The target is the putative ribonuclease YeeF from Eubacteriales.

Target sequence: MIEGLSMALKETVQDESSFTDFTPSFDKELQSDVMSFEDADRPFNYANDTNDVYEENVSRYDTDDNGKTYKENGELLANDTYEINEYRYVTDDKARIISVEGDLHLSNTERKTINEDNVGGEDKRETDDRGHLIADRFNGSNKIENLVPMDANLNRGDFKKNENLLADALSDGREVTLKVEPTYEGDSKRPTSFTVTDSIDGAQKVVVFANERKGV

Starting minibinder: MRILRIYPLEVRPDSFTLVAETEEGEIERHVVLGPDGSVTVTDTPEAIIIDARQGNEILRFTLRKVRR

Backbone model:
């Protein structure tokens, strides 16, 4: 029997867990000595007793539809192309989204709430929404890979009105494509404008939306 | 408390154990994945690398070998 090796040591490492519910799901802790995938990125500090010292570093990566890494520790990669929910995205050398495109489809799955706190960082205005480049109704991601700071009046107004037209065309059984290209100034993570190219049954339209509140 | 060595143990598709040897004994951390998880361990001269994959996410544990 080789059972006794770990019991006393487990108590010294794991007893500080806040979980009291033993729900069997990946997103909750099951026991005080056991860590779920969600919580497992807390490192040990360690050293070797000879000439070696061990350092523990834990990083979280996300992969796109093709299994390619596109996000590290919650941040997009620079000069990258990734595919999420069949939409293809491009980032620039400052890891900002400069293009997304694809064939639109209406979502038929239950949506999750937006839980991204750092859309645009310091460049997001208090009057901005976390705007979807591809709308949630078209199965656009609710995470940073599809979100930018967007003026709330634009997001809820003219940008949404354009999305409604595309959704109506889809509901009529027409083929709809969409390309959204944010434009930036300098090092800002807040787009100054959006160039939106869409087509309905091959008939193309281009609209440019300024990312500013009009008239005041 | 000083950790003298750290290494993986009992690597399975859905779990693994990290063992930390300390001045006061051994400490274990058990990492559990969901049913479609996978674990890969790579041992190099510079580091032991553990990739724990669950769906579209990868946790990478890098246990660097550093001399004093």
């Amino acid at each position: 029997m080789i059972e006794g090796l770990s019991m006393a040591l487990k108590e010294t490492v794991q007893d500080e867990s806040s979980f009291t519910d033993f729900t069997p799901s990946f997103d909750k802790e099951l026991q005080s000595d056991v860590m779920s995938f969600e919580d497992a990125d807390r490192p040990f500090n360690y050293a070797n007793d000879t000439n070696d010292v061990y350092e523990e570093n834990v990083s979280r990566y996300d992969t796109d539809d093709n299994g390619k890494t596109y996000k590290e520790n919650g941040e997009l990669l620079a000069n990258d192309t990734y595919e999420i929910n069949e939409y293809r995205y491009v980032t620039d050398d400052k890891a900002r989204i400069i293009s997304v495109e694809g064939d639109l489809h209406l979502s038929n799955t239950e949506r999750k709430t937006i839980n991204e706190d750092n859309v645009g960082g310091e460049d997001k205005r208090e009057t901005d929404d976390r705007g979807h480049l591809i709308a949630d109704r078209f199965n656009g991601s609710n995470k940073i890979e599809n979100l930018v700071p967007m003026d709330a009046n634009l997001n809820r107004g003219d940008f949404k009105k354009n999305e409604n037209l595309l959704a109506d065309a889809l509901s009529d059984g027409r083929e709809v494509t969409l390309k959204v290209e944010p434009t930036y100034e300098g090092d800002s993570k807040r787009p100054t404008s959006f160039t939106v190219t869409d087509s309905i049954d091959g008939a193309q339209k281009v609209v440019v939306f300024a990312n500013e509140r009009k008239g005041v | 408390m000083r950790i003298l060595r750290i290494y993986p143990l009992e690597v399975r598709p859905d779990s693994f154990t990290l063992v930390a040897e300390t001045e006061e004994g051994e400490i274990e951390r058990h990492v559990v994945l969901g049913p479609d998880g996978s674990v890969t361990v790579t041992d190099t001269p510079e580091a032991i690398i553990i990739d724990a994959r669950q769906g579209n996410e990868i946790l990478r544990f890098t246990l660097r070998k550093v001399r004093r």

All structures here are computed, and every effect on binding is judged from those models rather than measured.

The first candidate combines E57W, T62V and R64W. In silico, its affinity falls below that of the starting design, which stays the incumbent. The binder's Glu57 forms a salt bridge with target Arg60 and rests against target Phe37, whereas Trp57 simply lies against the target's Arg60 and Asp62. Binder Val62 keeps the backbone hydrogen bond to target Asn57, and binder Trp64 reaches target Phe26 as the pose shifts. The added bulk may not repay the lost salt bridge.

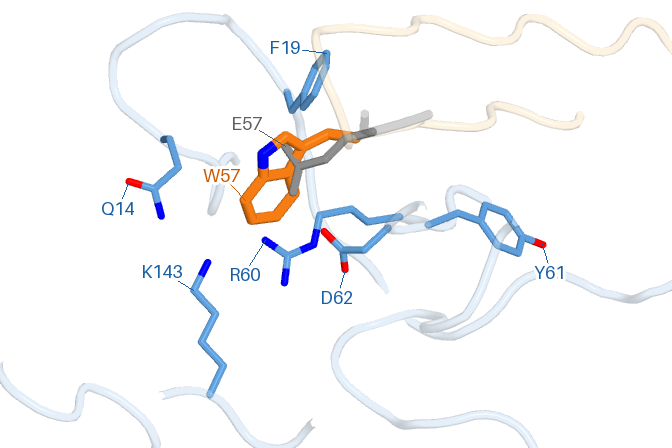
E57W, with the old side chain in gray, the new one in orange, and target residues including Arg60, Tyr61 and Asp62 in blue. Throughout, dashed lines are the polar contacts of just the one model drawn; only those that persist from model to model count as bonds in the text.

With L4V, A20V and L33R, the binder's predicted hold on the target is far weaker. Binder position 4 has little contact either way, but the binder's Ala20 and Leu33 sit against target Phe44 and Phe37, respectively. Both contacts disappear in a shifted pose. Losing nonpolar cover on these two rings is a plausible cause.

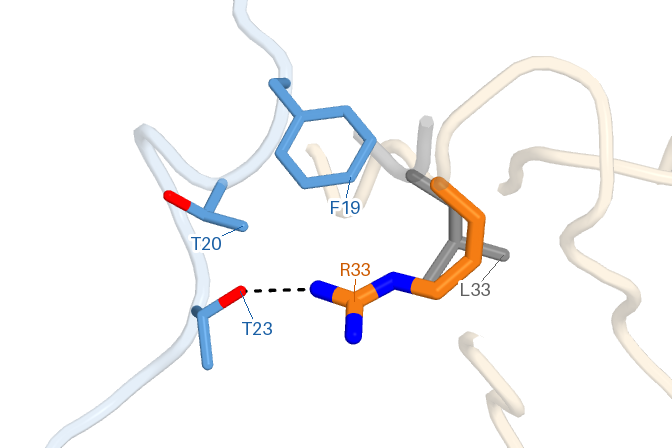
L33R, shown with target Phe19, Thr20 and Thr23.

Once L4V, R29V and Q54R are introduced, the design is expected to bind far more loosely. In the incumbent, Arg29 lies along the target's Met35 and Phe44 and hydrogen-bonds to its Arg42 backbone, while binder Gln54 touches target Phe37. Valine has neither arginine's reach nor its polar tip, which may matter, but the candidate cannot be placed reliably enough to read its contacts.

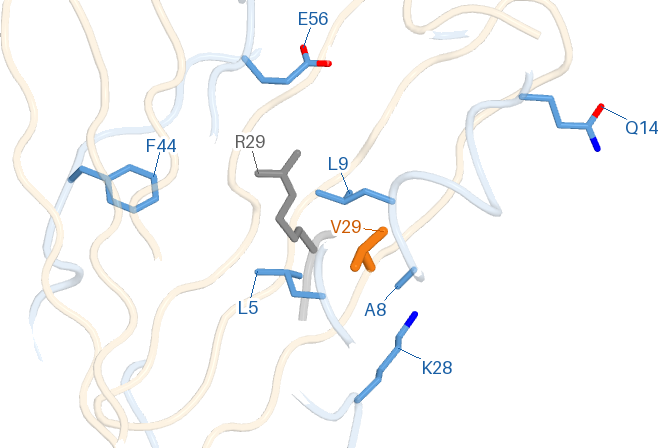
R29V, with target residues including Leu9, Gln14 and Phe44.

What I27L, G34M and I58K do to modelled binding is weaken it. Binder Leu27 settles against target Phe44 and Tyr46, where isoleucine only grazed the surface, and binder Met34 finds no steady partner. Binder Lys58 now leans on target Tyr61, but the pose shifts and the binder's Arg60 stops packing against that ring. With several contacts gained, the decline has no clear explanation.

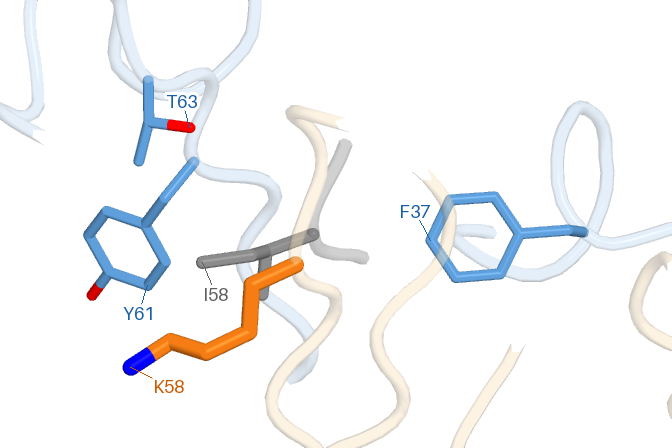
I58K, with target Phe37, Tyr61 and Thr63.

The R29F and R60L pair hurts predicted binding badly. It replaces the binder arginine that hydrogen-bonds to the target's Arg42 backbone and the one lying against target Tyr61. No trustworthy pose emerges, so the cause is uncertain, although suspicion again falls on the loss of binder Arg29.

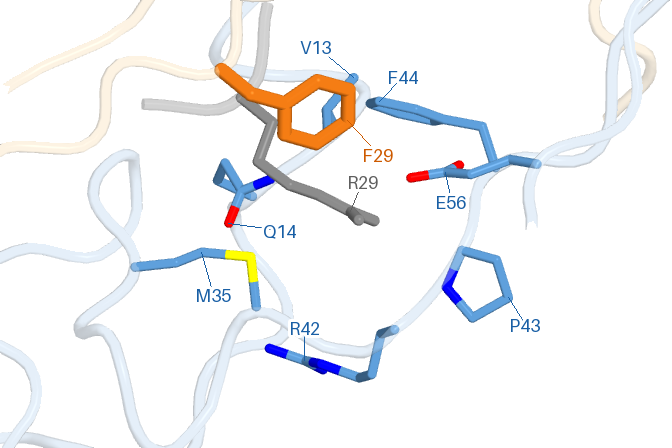
R29F overlaid on the incumbent's pose, with target residues including Met35, Arg42 and Phe44.

Next come H30F and R60Y, and computed affinity declines relative to the incumbent. Binder Phe30 keeps histidine's contacts with target Val34 and Met35 and adds a backbone hydrogen bond to target Asp33. Binder Tyr60 meets the target's Ser59 and Tyr61 much as arginine did. The pose moves, but the local contacts do not account for the loss.

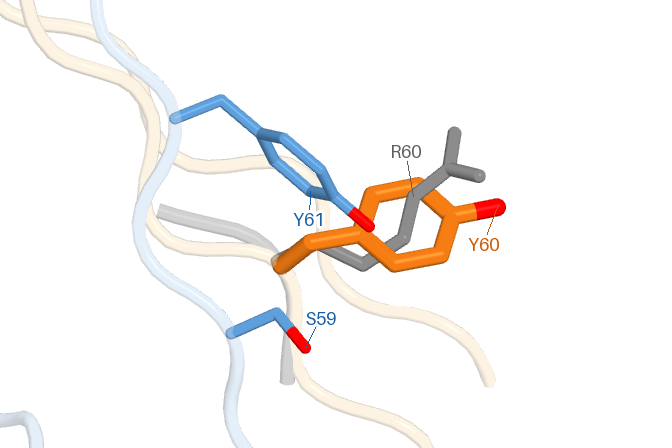
R60Y, with target Ser59 and Tyr61.

In the candidate carrying R29V and V66R, the modelled grip is much weaker. The incumbent's Val66 nestles against target Val53 and Glu55, and what arginine does there is unknown because the placement is unreliable. Binder Arg29 has now been removed alongside three different sets of mutations, each time with a large drop, which suggests that it anchors the complex.

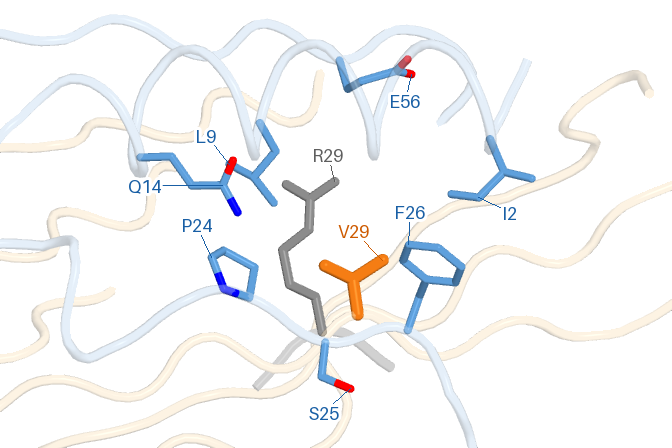
R29V, with target residues including Pro24, Ser25 and Phe26.

With E26R, E28L and E57Q in place, the binder is predicted to bind more tightly, and this candidate becomes the incumbent. The binder's Glu26 and Glu28 had almost no contact. In the shifted pose, its Arg26 pairs backbones with target Lys28 and Leu30 and contacts target Phe26. Binder Leu28 pairs with target Gln31 and Asp33 while resting against target Glu29 and Ser32. Together they lengthen the pairing along binder strand 3.

On strand 6, binder Gln57 gives up the salt bridge but hydrogen-bonds to both Arg60 and Asp62 of the target, and no longer holds a negative charge near that aspartate. Removing three carboxylates near acidic stretches of the target probably eases repulsion, though no single mutation can be credited.

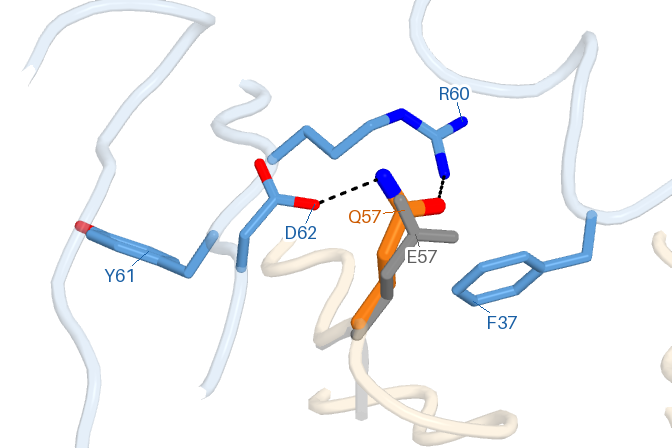
E57Q, with target Phe37, Arg60, Tyr61 and Asp62.

The computed effect of adding E23N, Q54F and L59F to this new incumbent is to weaken binding. Binder Leu59 fits among the target's Phe37, Ala40, Asp41, Val58 and Arg60. Phenylalanine keeps only the last of these and meets target Val13 and Gln14 in a different pose, while the binder's Asn23 and Phe54 lose their predecessors' contacts. Two new rings may be too much for the space around target Phe37.

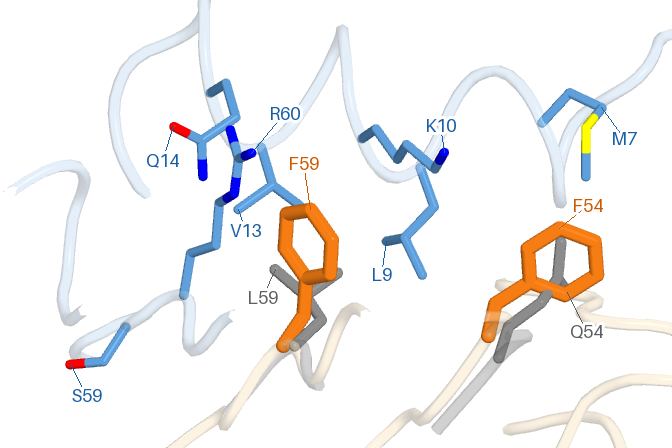
L59F and Q54F, with target residues including Val13, Gln14 and Arg60.

The combination of R26F, Q54K and Q57E hurts binding in the model. Binder Phe26 touches target Pro24 but loses the backbone pairing that arginine had. Binder Lys54 gains a salt bridge to target Glu38, and binder Glu57 recovers its bridge to target Arg60, along with its unfavorable closeness to target Asp62. The two salt bridges apparently do not cover what is lost.

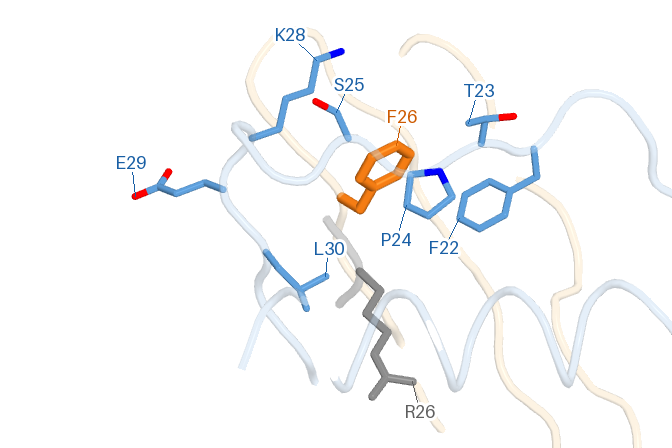
R26F, with target residues including Pro24, Lys28 and Leu30.

For F61I with V66L, affinity in silico is on par with the incumbent, so neither is carried forward. Binder Ile61 keeps phenylalanine's contact with target Val58 but not with Ala40, and binder Leu66 covers target Val53 and Tyr54 as valine did. Both positions seem to tolerate another hydrophobic side chain.

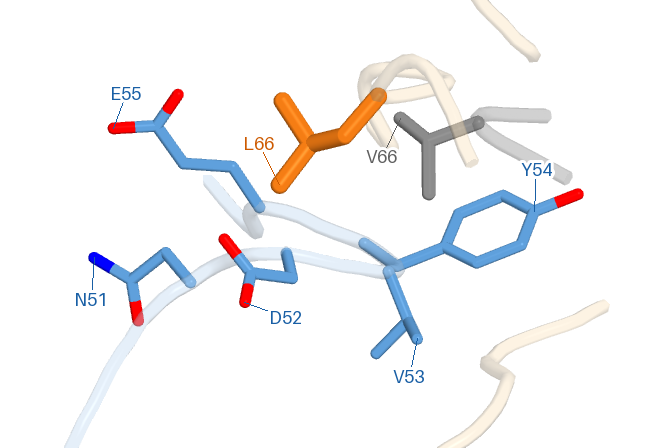
V66L, with target residues including Val53, Tyr54 and Glu55.

With Q57H and L59Q, the predicted hold is far weaker. Of glutamine's contacts, binder His57 retains only the hydrogen bonding to target Asp62. Binder Gln59 merely brushes the target, leaving behind the patch that leucine covered, and the pose shifts. A polar amide is probably a poor match for the nonpolar surface of the target's Phe37, Ala40 and Val58, although the histidine may share the blame.

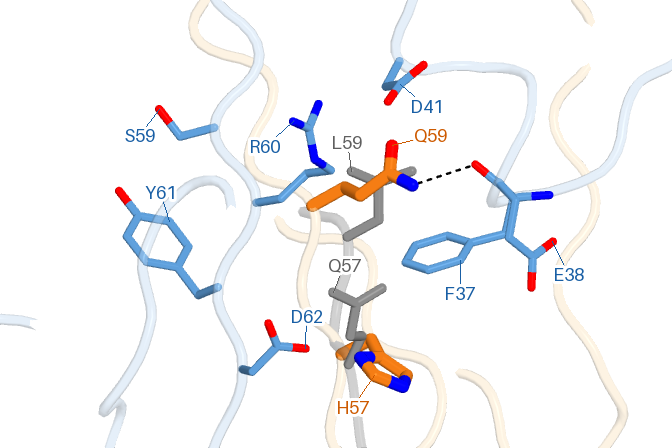
L59Q and Q57H, with target residues including Phe37, Asp41, Arg60 and Asp62.

Given R29N, A52M and I58R, the design is expected to bind much more loosely. The shorter binder Asn29 still touches target Met35, but it loses target Phe44 and hydrogen-bonds to the target backbone at Pro43 instead of Arg42. The binder's Met52 and Arg58 add packing against target Ala40 and Tyr61, respectively, while its Val32 loses a backbone bond to target Phe37. This fits the idea that binder position 29 needs length as well as polarity.

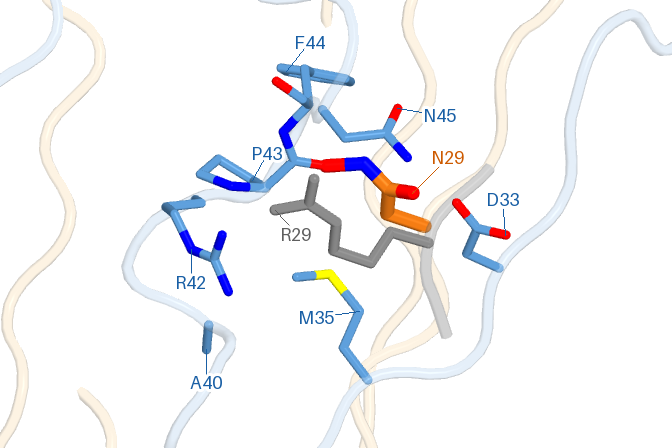
R29N, with target residues including Met35, Arg42, Pro43 and Phe44.

What R26M and F61Q do to predicted binding is leave it about as is, and the incumbent stays. Binder Met26 loses arginine's contacts, and binder Gln61 only skims target Val58 and its neighbors. As the pose shifts, however, the binder's Met1 and Ile3 form backbone bonds with target Glu56 and Tyr54. That pairing may compensate, so the tie need not mean the replaced residues were idle.

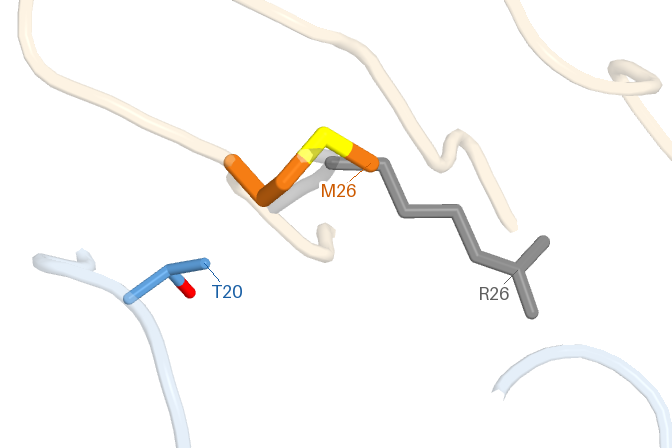
R26M, shown with target Thr20.

The set of R26E, R29A and Q54V hurts modelled binding severely. The binder takes a different pose, in which its Glu26 has no backbone pairing, its Ala29 has no steady contact, and its Val54 has left target Phe37. Removing the Arg29 anchor is a likely cause, perhaps compounded by the extra negative charge facing an acidic target.

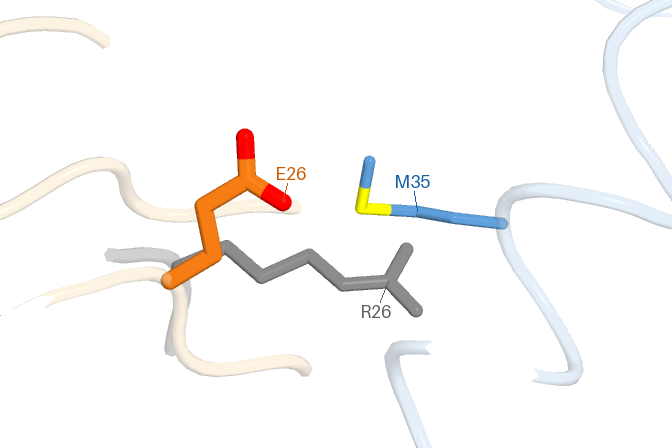
R26E, shown with target Met35.

With R5E and T62N, computed affinity improves over the incumbent, and both mutations are kept. Binder Arg5 had no steady partner, whereas Glu5 forms a salt bridge with target Lys10. Binder Asn62 preserves threonine's backbone bond to target Asn57 and now packs against that residue too. Elsewhere, binder Arg29 gains a hydrogen bond to the backbone of target Ala40, and a few other contacts come and go. Matching the lysine's charge is an appealing explanation, but neither mutation is tested alone.

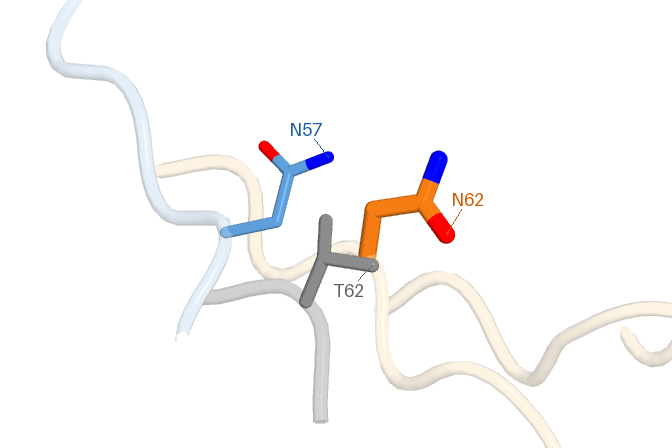
T62N, shown with target Asn57.

That candidate is the best overall. It carries R5E, E26R, E28L, E57Q and T62N, has a confidently modelled interface, and is predicted to bind far better than the start.

Final sequence: MRILEIYPLEVRPDSFTLVAETEEGRILRHVVLGPDGSVTVTDTPEAIIIDARQGNQILRFNLRKVRR

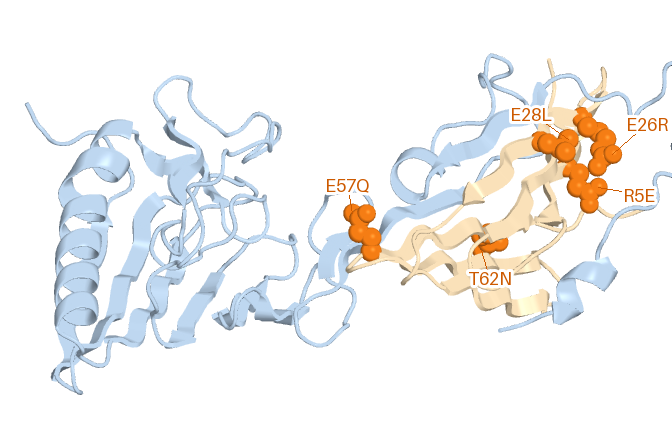
The whole final complex, with the target in pale blue, the binder in pale orange, and side chains that differ from the start as orange spheres.

For this target, the predictions favor a binder that offers two strand edges for backbone pairing. Binder residues 26 to 32 follow the target from Lys28 to Phe37, and binder residues 56 to 62 follow it from Thr63 back to Asn57. Among the binder's side chains, the strongest case is for Arg29, whose long stem lies on target Met35 and Phe44 while its tip bonds to the target backbone. Every candidate lacking it fares far worse, though always with other mutations present. Binder position 59 appears to want a medium aliphatic residue such as leucine, and position 57 a neutral amide that can engage both Arg60 and Asp62 of the target.

The models also favor keeping target Phe44 covered by the binder's Ile6, Leu18 and Ala20, and target Phe37 by its Leu33 and Gln54. On the binder, Arg26 with Leu28, and Glu5 with Asn62, belong to the favored combinations, while positions 61 and 66 look more forgiving. The things to avoid are replacing binder Arg29, putting aromatic or polar residues at binder position 59, and placing carboxylates beside the target's acidic residues. A negative charge looks best where it has a partner such as target Lys10, and extra contacts alone are no guarantee of better predicted binding.